Biochemist: The target is a DUF4864 domain-containing protein from Burkholderiales.

Target sequence: MTALQQTLCRPGYSVGRLWRILALSLLAWAALLGPNAQAEVSAADRQSVQAVVQAQLDAFAADDAQGAFAFAAPNIRDMFGTADNFMAMVRQAYPVVYRPAALVFLAPQALETGLLQAVQMRDSSGKSWLAVYTLQRQPEANWLISSCVLVVVRSVGA

Starting minibinder: SREELKKLAKERRELFREILDLIAEVVEKLGLPKEIYDYFKEKFEELDKKDVDDDETIEEVKEDIKIFKKSKKLLEEAKEAHN

The two are predicted to dock like this:
Amino acid sequence: MTALQQTLCRPGYSVGRLWRILALSLLAWAALLGPNAQAEVSAADRQSVQAVVQAQLDAFAADDAQGAFAFAAPNIRDMFGTADNFMAMVRQAYPVVYRPAALVFLAPQALETGLLQAVQMRDSSGKSWLAVYTLQRQPEANWLISSCVLVVVRSVGA
Amino acid sequence: SREELKKLAKERRELFREILDLIAEVVEKLGLPKEIYDYFKEKFEELDKKDVDDDETIEEVKEDIKIFKKSKKLLEEAKEAHN
């Protein structure tokens, strides 16, 4: 079973969720090709969102389940219940996010209710992935991660 | 209403069909792997067979449409920049 199939075809995904994943995947891919759209997203928001994603990745690297879970938005927290359940899922289903060998943040894209932050990642075998994060600003003005979808980067001579 | 939701879901499908044609043009013009087009076409065909789910709201479908329109604009710009 391919990594893409594991990411997109899990049991229980609704039709609406699948359309959203397709839309976000397309936007992330289109942003790789297009001119820089950073003028839509303030430098402050870009820096804040990148810091949140990086902090979660640092927490994974430290095996700090509570620290990593702290950056998850309420929908993710409700889905997994505990930091340990969340960490176990990341280790099993998202190993490149758990232990990336290299990563590059791409230009964020504005959404109506948040931001899309794509991160190009390389795993330990040299395979390339695009991690597509969505983040939502909370009432306290901080950003939390509301989703992450992996897309395999195939046959692109990167 | 349910009727409005179905109308927007139809708009979403038709917009993505338009975008598939644009993806084909972009991958050809920029010399990108055809597998990119094949991926999006395959996922569209899977979704095109399905009616709108009970869980979908008008606001969610409108947001998908906005994301697709933004993506279309970026792809058009990438195609034009290559000219």

All structures and binding effects here are predictions, not laboratory measurements.

What does D51F/K70V do to the binder?

Structural biologist: It is expected to reduce affinity. On the binder's third helix, Val70 keeps Lys70's contact with target Leu27 but loses Gln109 and the salt bridge to Glu40, a plausible cost. Loop position 51 only grazes target Val15 either way. The starting sequence remains the working design.

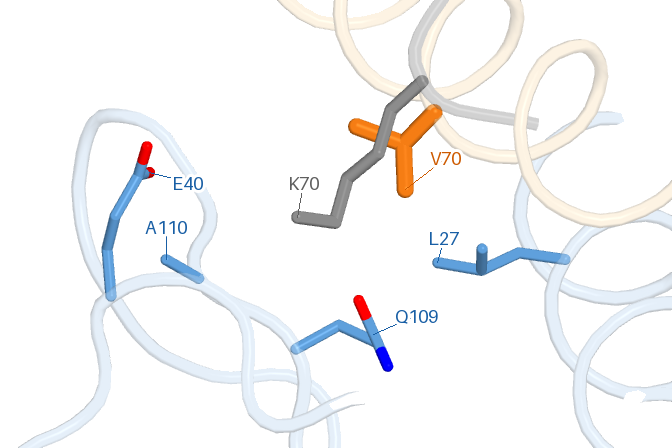
K70V beside target Leu27, Glu40 and Gln109, with the old side chain gray, the new one orange and target residues blue. These views use one predicted model apiece and draw its polar contacts as dashes; the discussion ignores those that don't recur across predictions.

Biochemist: What about I36D/L74M?

Structural biologist: That is a large predicted gain, and it becomes the working design. On the second helix, Asp36 still lies against target Trp29 and adds a hydrogen bond that isoleucine's side chain cannot make. On the third, Leu74 touched only target Ala30, while the longer, flexible Met74 also reaches Leu27, Ala31 and Gln109. Either substitution could be responsible.

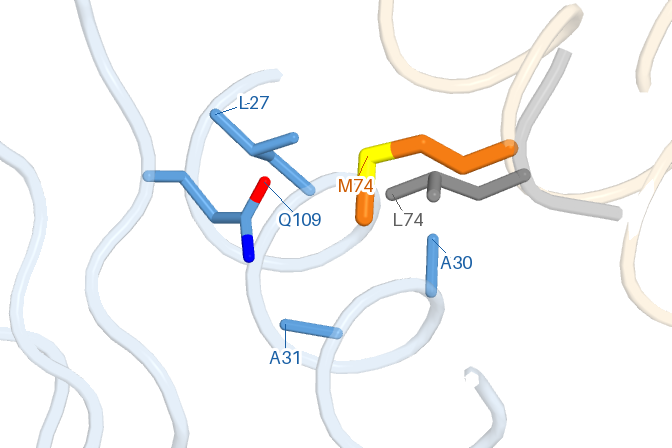
L74M with target Leu27, Ala30, Ala31 and Gln109.

Biochemist: And D36S/S71P on that background?

Structural biologist: This mutant is a much poorer predicted binder. Ser36 touches target Trp29 without the hydrogen bond. Pro71 contacts target Leu26 and Leu27 but loses serine's hydrogen bond to the Leu27 backbone, and a proline here may distort the third helix.

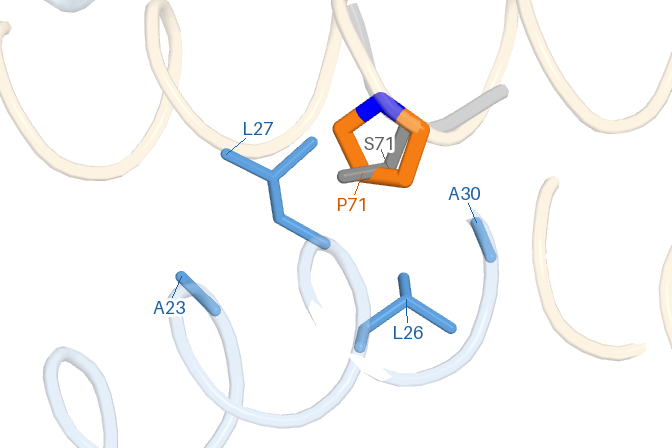
S71P near target Leu26 and Leu27.

Biochemist: How does R12W/K70M fare?

Structural biologist: It is predicted to destabilize the complex greatly. Trp12, on the first helix, rests on target Trp19 as arginine did. Met70 keeps target Leu27 but cannot pair with Glu40. Both mutants lacking Lys70 suggest its charge matters, though neither isolates it.

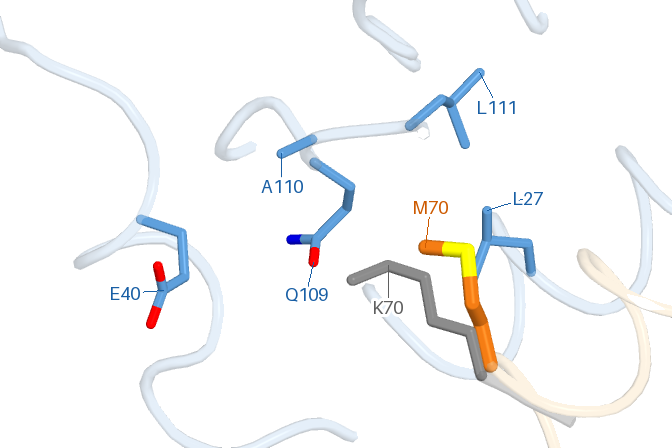
K70M with target Leu27 and Glu40.

Biochemist: What happens with F40H/F68M/S71F?

Structural biologist: Affinity is expected to fall. His40, on the second helix, hydrogen-bonds to target Ser25 but gives up Phe40's packing against Leu26 and Trp29. Met68 retains target Ala23 while losing Trp19, Leu22 and Leu26. Phe71 reaches target Trp29 and Ala30 and loses the backbone hydrogen bond. Its extra bulk apparently cannot replace the original rings on this hydrophobic surface.

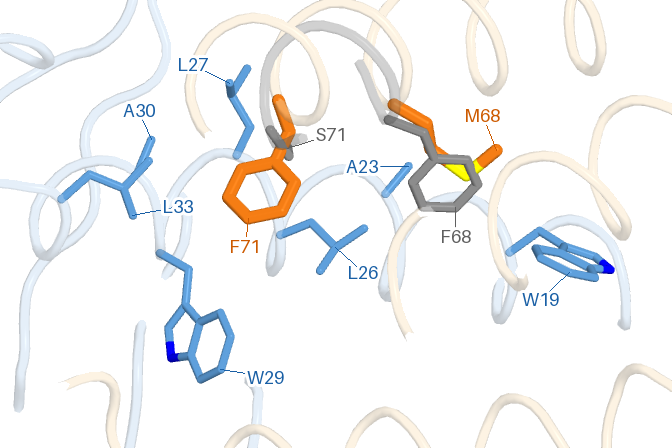
S71F and F68M among target Trp19, Ala23, Leu26, Leu27, Trp29 and Ala30.

Biochemist: And R12A/D36S/K66S?

Structural biologist: That is a predicted loss. Ala12 no longer reaches target Trp19, and Ser36 again lacks the hydrogen bond to Trp29. Ser66 swaps lysine's salt bridge with target Glu112 for a hydrogen bond. Any of these shorter side chains could contribute.

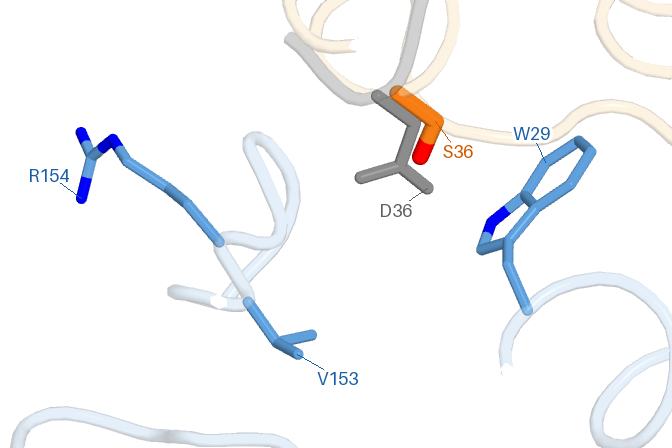
D36S beside target Trp29.

Biochemist: What does E35I/D64T do?

Structural biologist: It gives a poorer predicted binder. Ile35, on the second helix, finds target Trp29 and Leu33, where glutamate had no lasting contact. On the third, Thr64 keeps target Trp19 but loses aspartate's salt bridge to Arg20. Binder Glu63 takes over that pairing, so the contacts leave the decline unexplained.

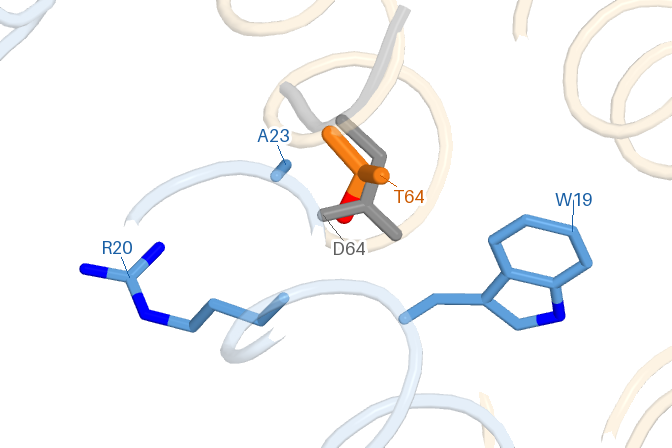
D64T with target Trp19 and Arg20.

Biochemist: How about R12Y/L47Y?

Structural biologist: Predicted affinity is essentially unchanged, so the working design stays. Tyr12 keeps contact with target Trp19 and adds a hydrogen bond to it. Tyr47, on the second helix, covers the same target residues as leucine: Leu18, Trp19 and Leu22. The rings seem to fit without a net benefit.

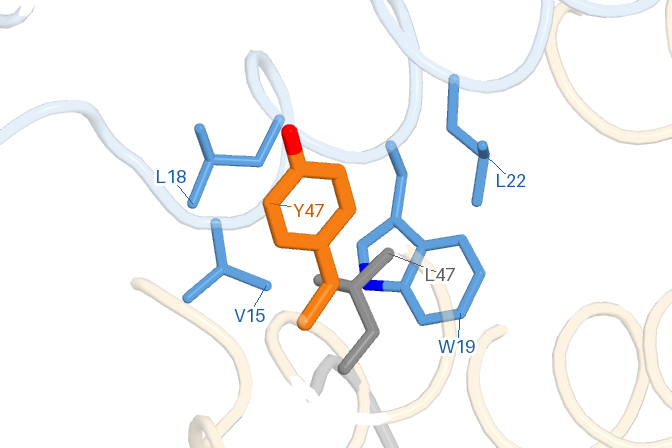
L47Y against target Leu18, Trp19 and Leu22.

Biochemist: And R13G/D53N/E63A?

Structural biologist: The predicted effect is neutral, and it is not kept. Position 13 hardly meets target Trp19 either way. In the loop, Asn53 loses aspartate's packing and hydrogen bond with target Val15. Ala63 gives up target Arg20 but removes a negative charge near Glu112. New binder contacts, Asp55 with target Ser14 and Glu56 with target Arg20, may compensate.

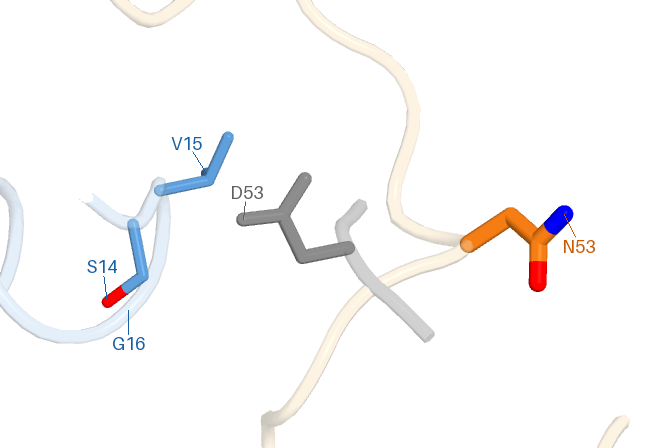
D53N near target Ser14, Val15 and Gly16.

Biochemist: What comes of R12I/D55P/A78S?

Structural biologist: There is little predicted change, and the working design stands. Ile12 preserves packing against target Trp19. Pro55 loses only a faint contact with target Ser14, and Ser78, like alanine, just brushes target Leu33. Positions 55 and 78 look peripheral.

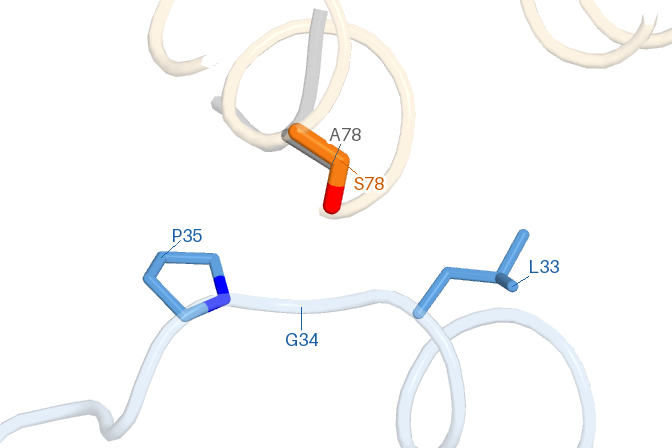
A78S near target Leu33, Gly34 and Pro35.

Biochemist: What about V26I/E35P/E63K?

Structural biologist: It is a large predicted loss. The mutant has no reliable modelled placement on the target, so its contacts cannot be read. Beforehand, binder Val26 only skimmed target Trp29 and Leu33, Glu35 had no stable partner, and Glu63 lay against target Arg20. Lys63 might repel that arginine, or Pro35 might disturb the second helix, but both are conjecture.

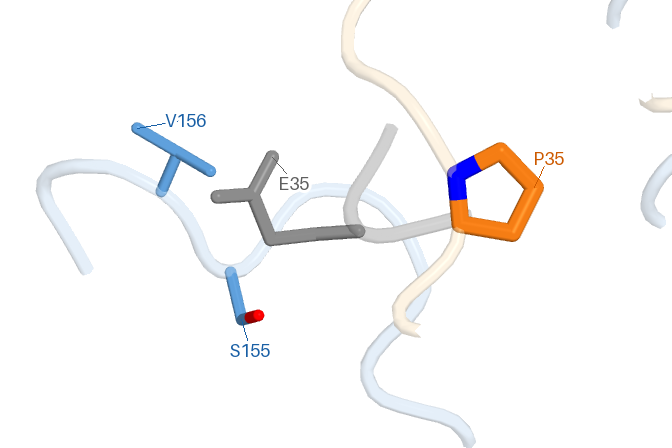
E35P near target Ser155 and Val156, with the mutant laid onto the earlier design's pose.

Biochemist: And F16M/I19L/D64P?

Structural biologist: This is expected to enhance affinity, and it becomes the working design. On the first helix, Met16 keeps target Leu22 and Leu26 and adds Trp19, perhaps helped by its flexibility. Binder Leu19 meets target Leu26 as isoleucine did. Pro64 retains target Trp19, while binder Glu63 takes over the salt bridge to Arg20. That handover also occurred with Thr64, so it cannot alone explain the improvement, and no substitution can be singled out.

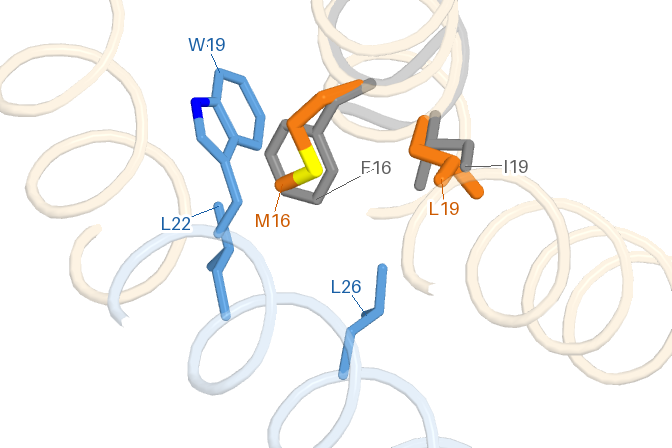
F16M and I19L with target Trp19, Leu22 and Leu26.

Biochemist: What does D53H/I67Y do from there?

Structural biologist: It is predicted to destabilize the complex markedly. His53 touches target Val15 without aspartate's hydrogen bond, but Asn53 lost that bond in a neutral mutant. Suspicion therefore leans toward Tyr67, on the third helix, which keeps target Ala23, Leu24 and Leu111 but loses Leu27. Isoleucine's compact shape may suit this hydrophobic patch better.

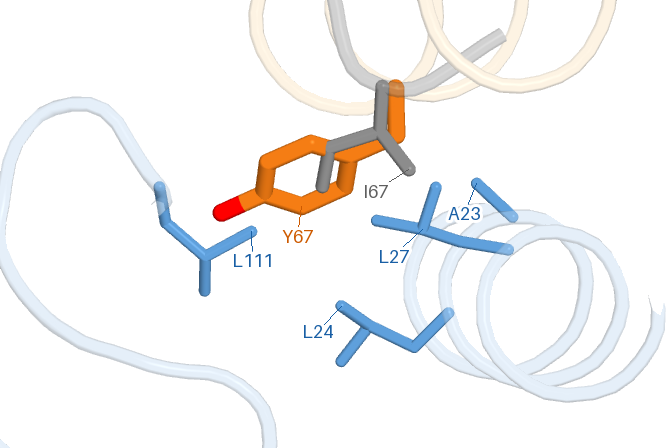
I67Y among target Ala23, Leu24, Leu27 and Leu111.

Biochemist: How does R13Y/E35R/E63L turn out?

Structural biologist: Predicted affinity drops sharply. Tyr13 stays as marginal to target Trp19 as arginine was. Glu35 now lies against target Arg154, and Arg35 scarcely touches it, possibly through charge repulsion. Leu63 contacts target Arg20 but loses the salt bridge. Ala63 was tolerated when Asp64 could supply that bridge, whereas Pro64 cannot.

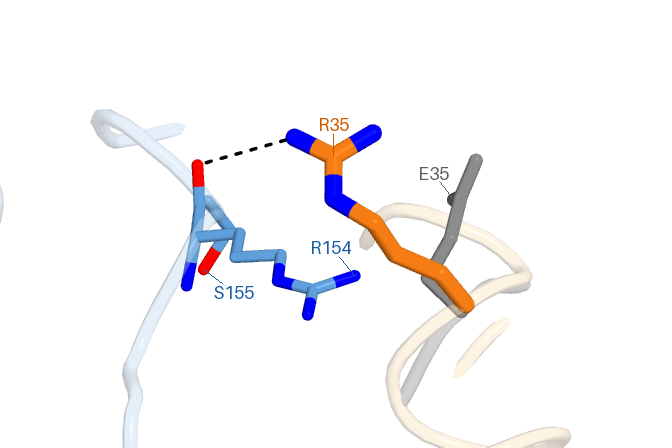
E35R near target Arg154 and Ser155.

Biochemist: And V27I/L32V/F40Q?

Structural biologist: This is a poorer predicted binder. Ile27, on the first helix, loses target Trp29, and Val32, in the following loop, loses Trp29 and Leu33. Polar Gln40 keeps target Leu26 but not Leu22, Ser25 or Trp29. Binder Asp36 also loses its hydrogen bond, so uncovering target Trp29 is a likely cost.

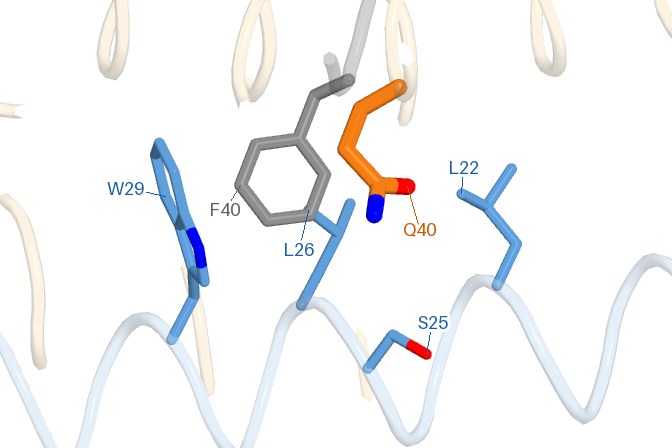
F40Q with target Leu22, Ser25, Leu26 and Trp29.

Biochemist: What about I23L/M74H?

Structural biologist: Predicted binding stays about level, and the mutant is not adopted. Binder Leu23 keeps target Trp29 but loses Leu26. His74 holds target Ala30 and Ala31 and hydrogen-bonds to Gln109, perhaps offsetting its lost contacts with Leu27 and Pro35.

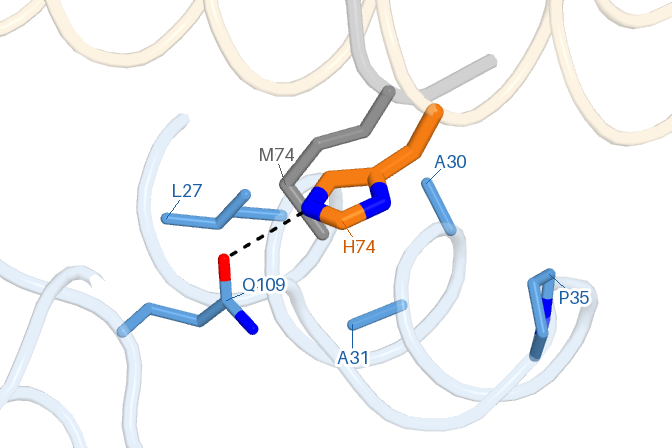
M74H with target Leu27, Ala30, Ala31, Pro35 and Gln109.

Biochemist: Which design is best overall?

Structural biologist: The one carrying F16M/I19L/I36D/D64P/L74M. It is a far better predicted binder than the start, with a confidently modelled interface.

Final sequence: SREELKKLAKERRELMRELLDLIAEVVEKLGLPKEDYDYFKEKFEELDKKDVDDDETIEEVKEPIKIFKKSKKMLEEAKEAHN

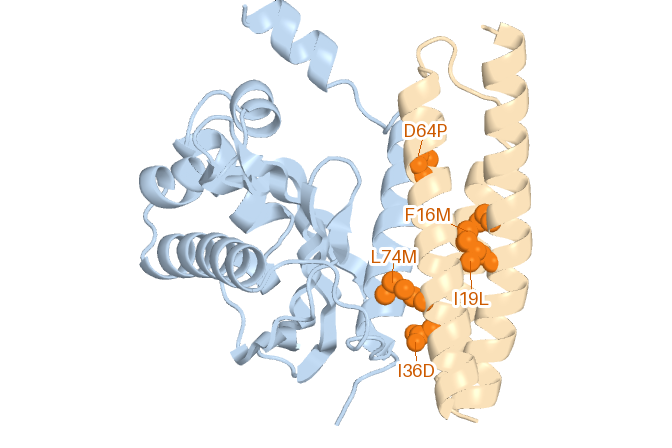
The final complex, with the target pale blue, the binder pale orange and side chains that differ from the start as orange spheres.

Biochemist: So what does this target want from a binder?

Structural biologist: The predictions favor hydrophobic cover along the target helix from Trp19 to Leu33. Binder Met16, Leu19, Phe40, Leu47 and Phe68 share target Trp19, Leu22 and Leu26, while binder Ile23, Val27 and Leu32 pack around target Trp29. Position 67 seems to want a compact hydrophobic side chain, and 74 one that reaches target Ala31 and Gln109, such as methionine or histidine.

Around that core, they favor matched polar partners: binder Asp36 for target Trp29, Lys70 for target Glu40, Lys66 for target Glu112, and an acid at 63 or 64 for target Arg20. Binder positions 55 and 78 appear forgiving, and 12 accepts tyrosine or isoleucine.

The predictions argue against polar replacements for Phe40, tyrosine at 67, proline or phenylalanine at 71, removing Lys70's charge, and positive charges facing target Arg20 or Arg154. Since every mutant combines substitutions, each of these preferences remains an inference.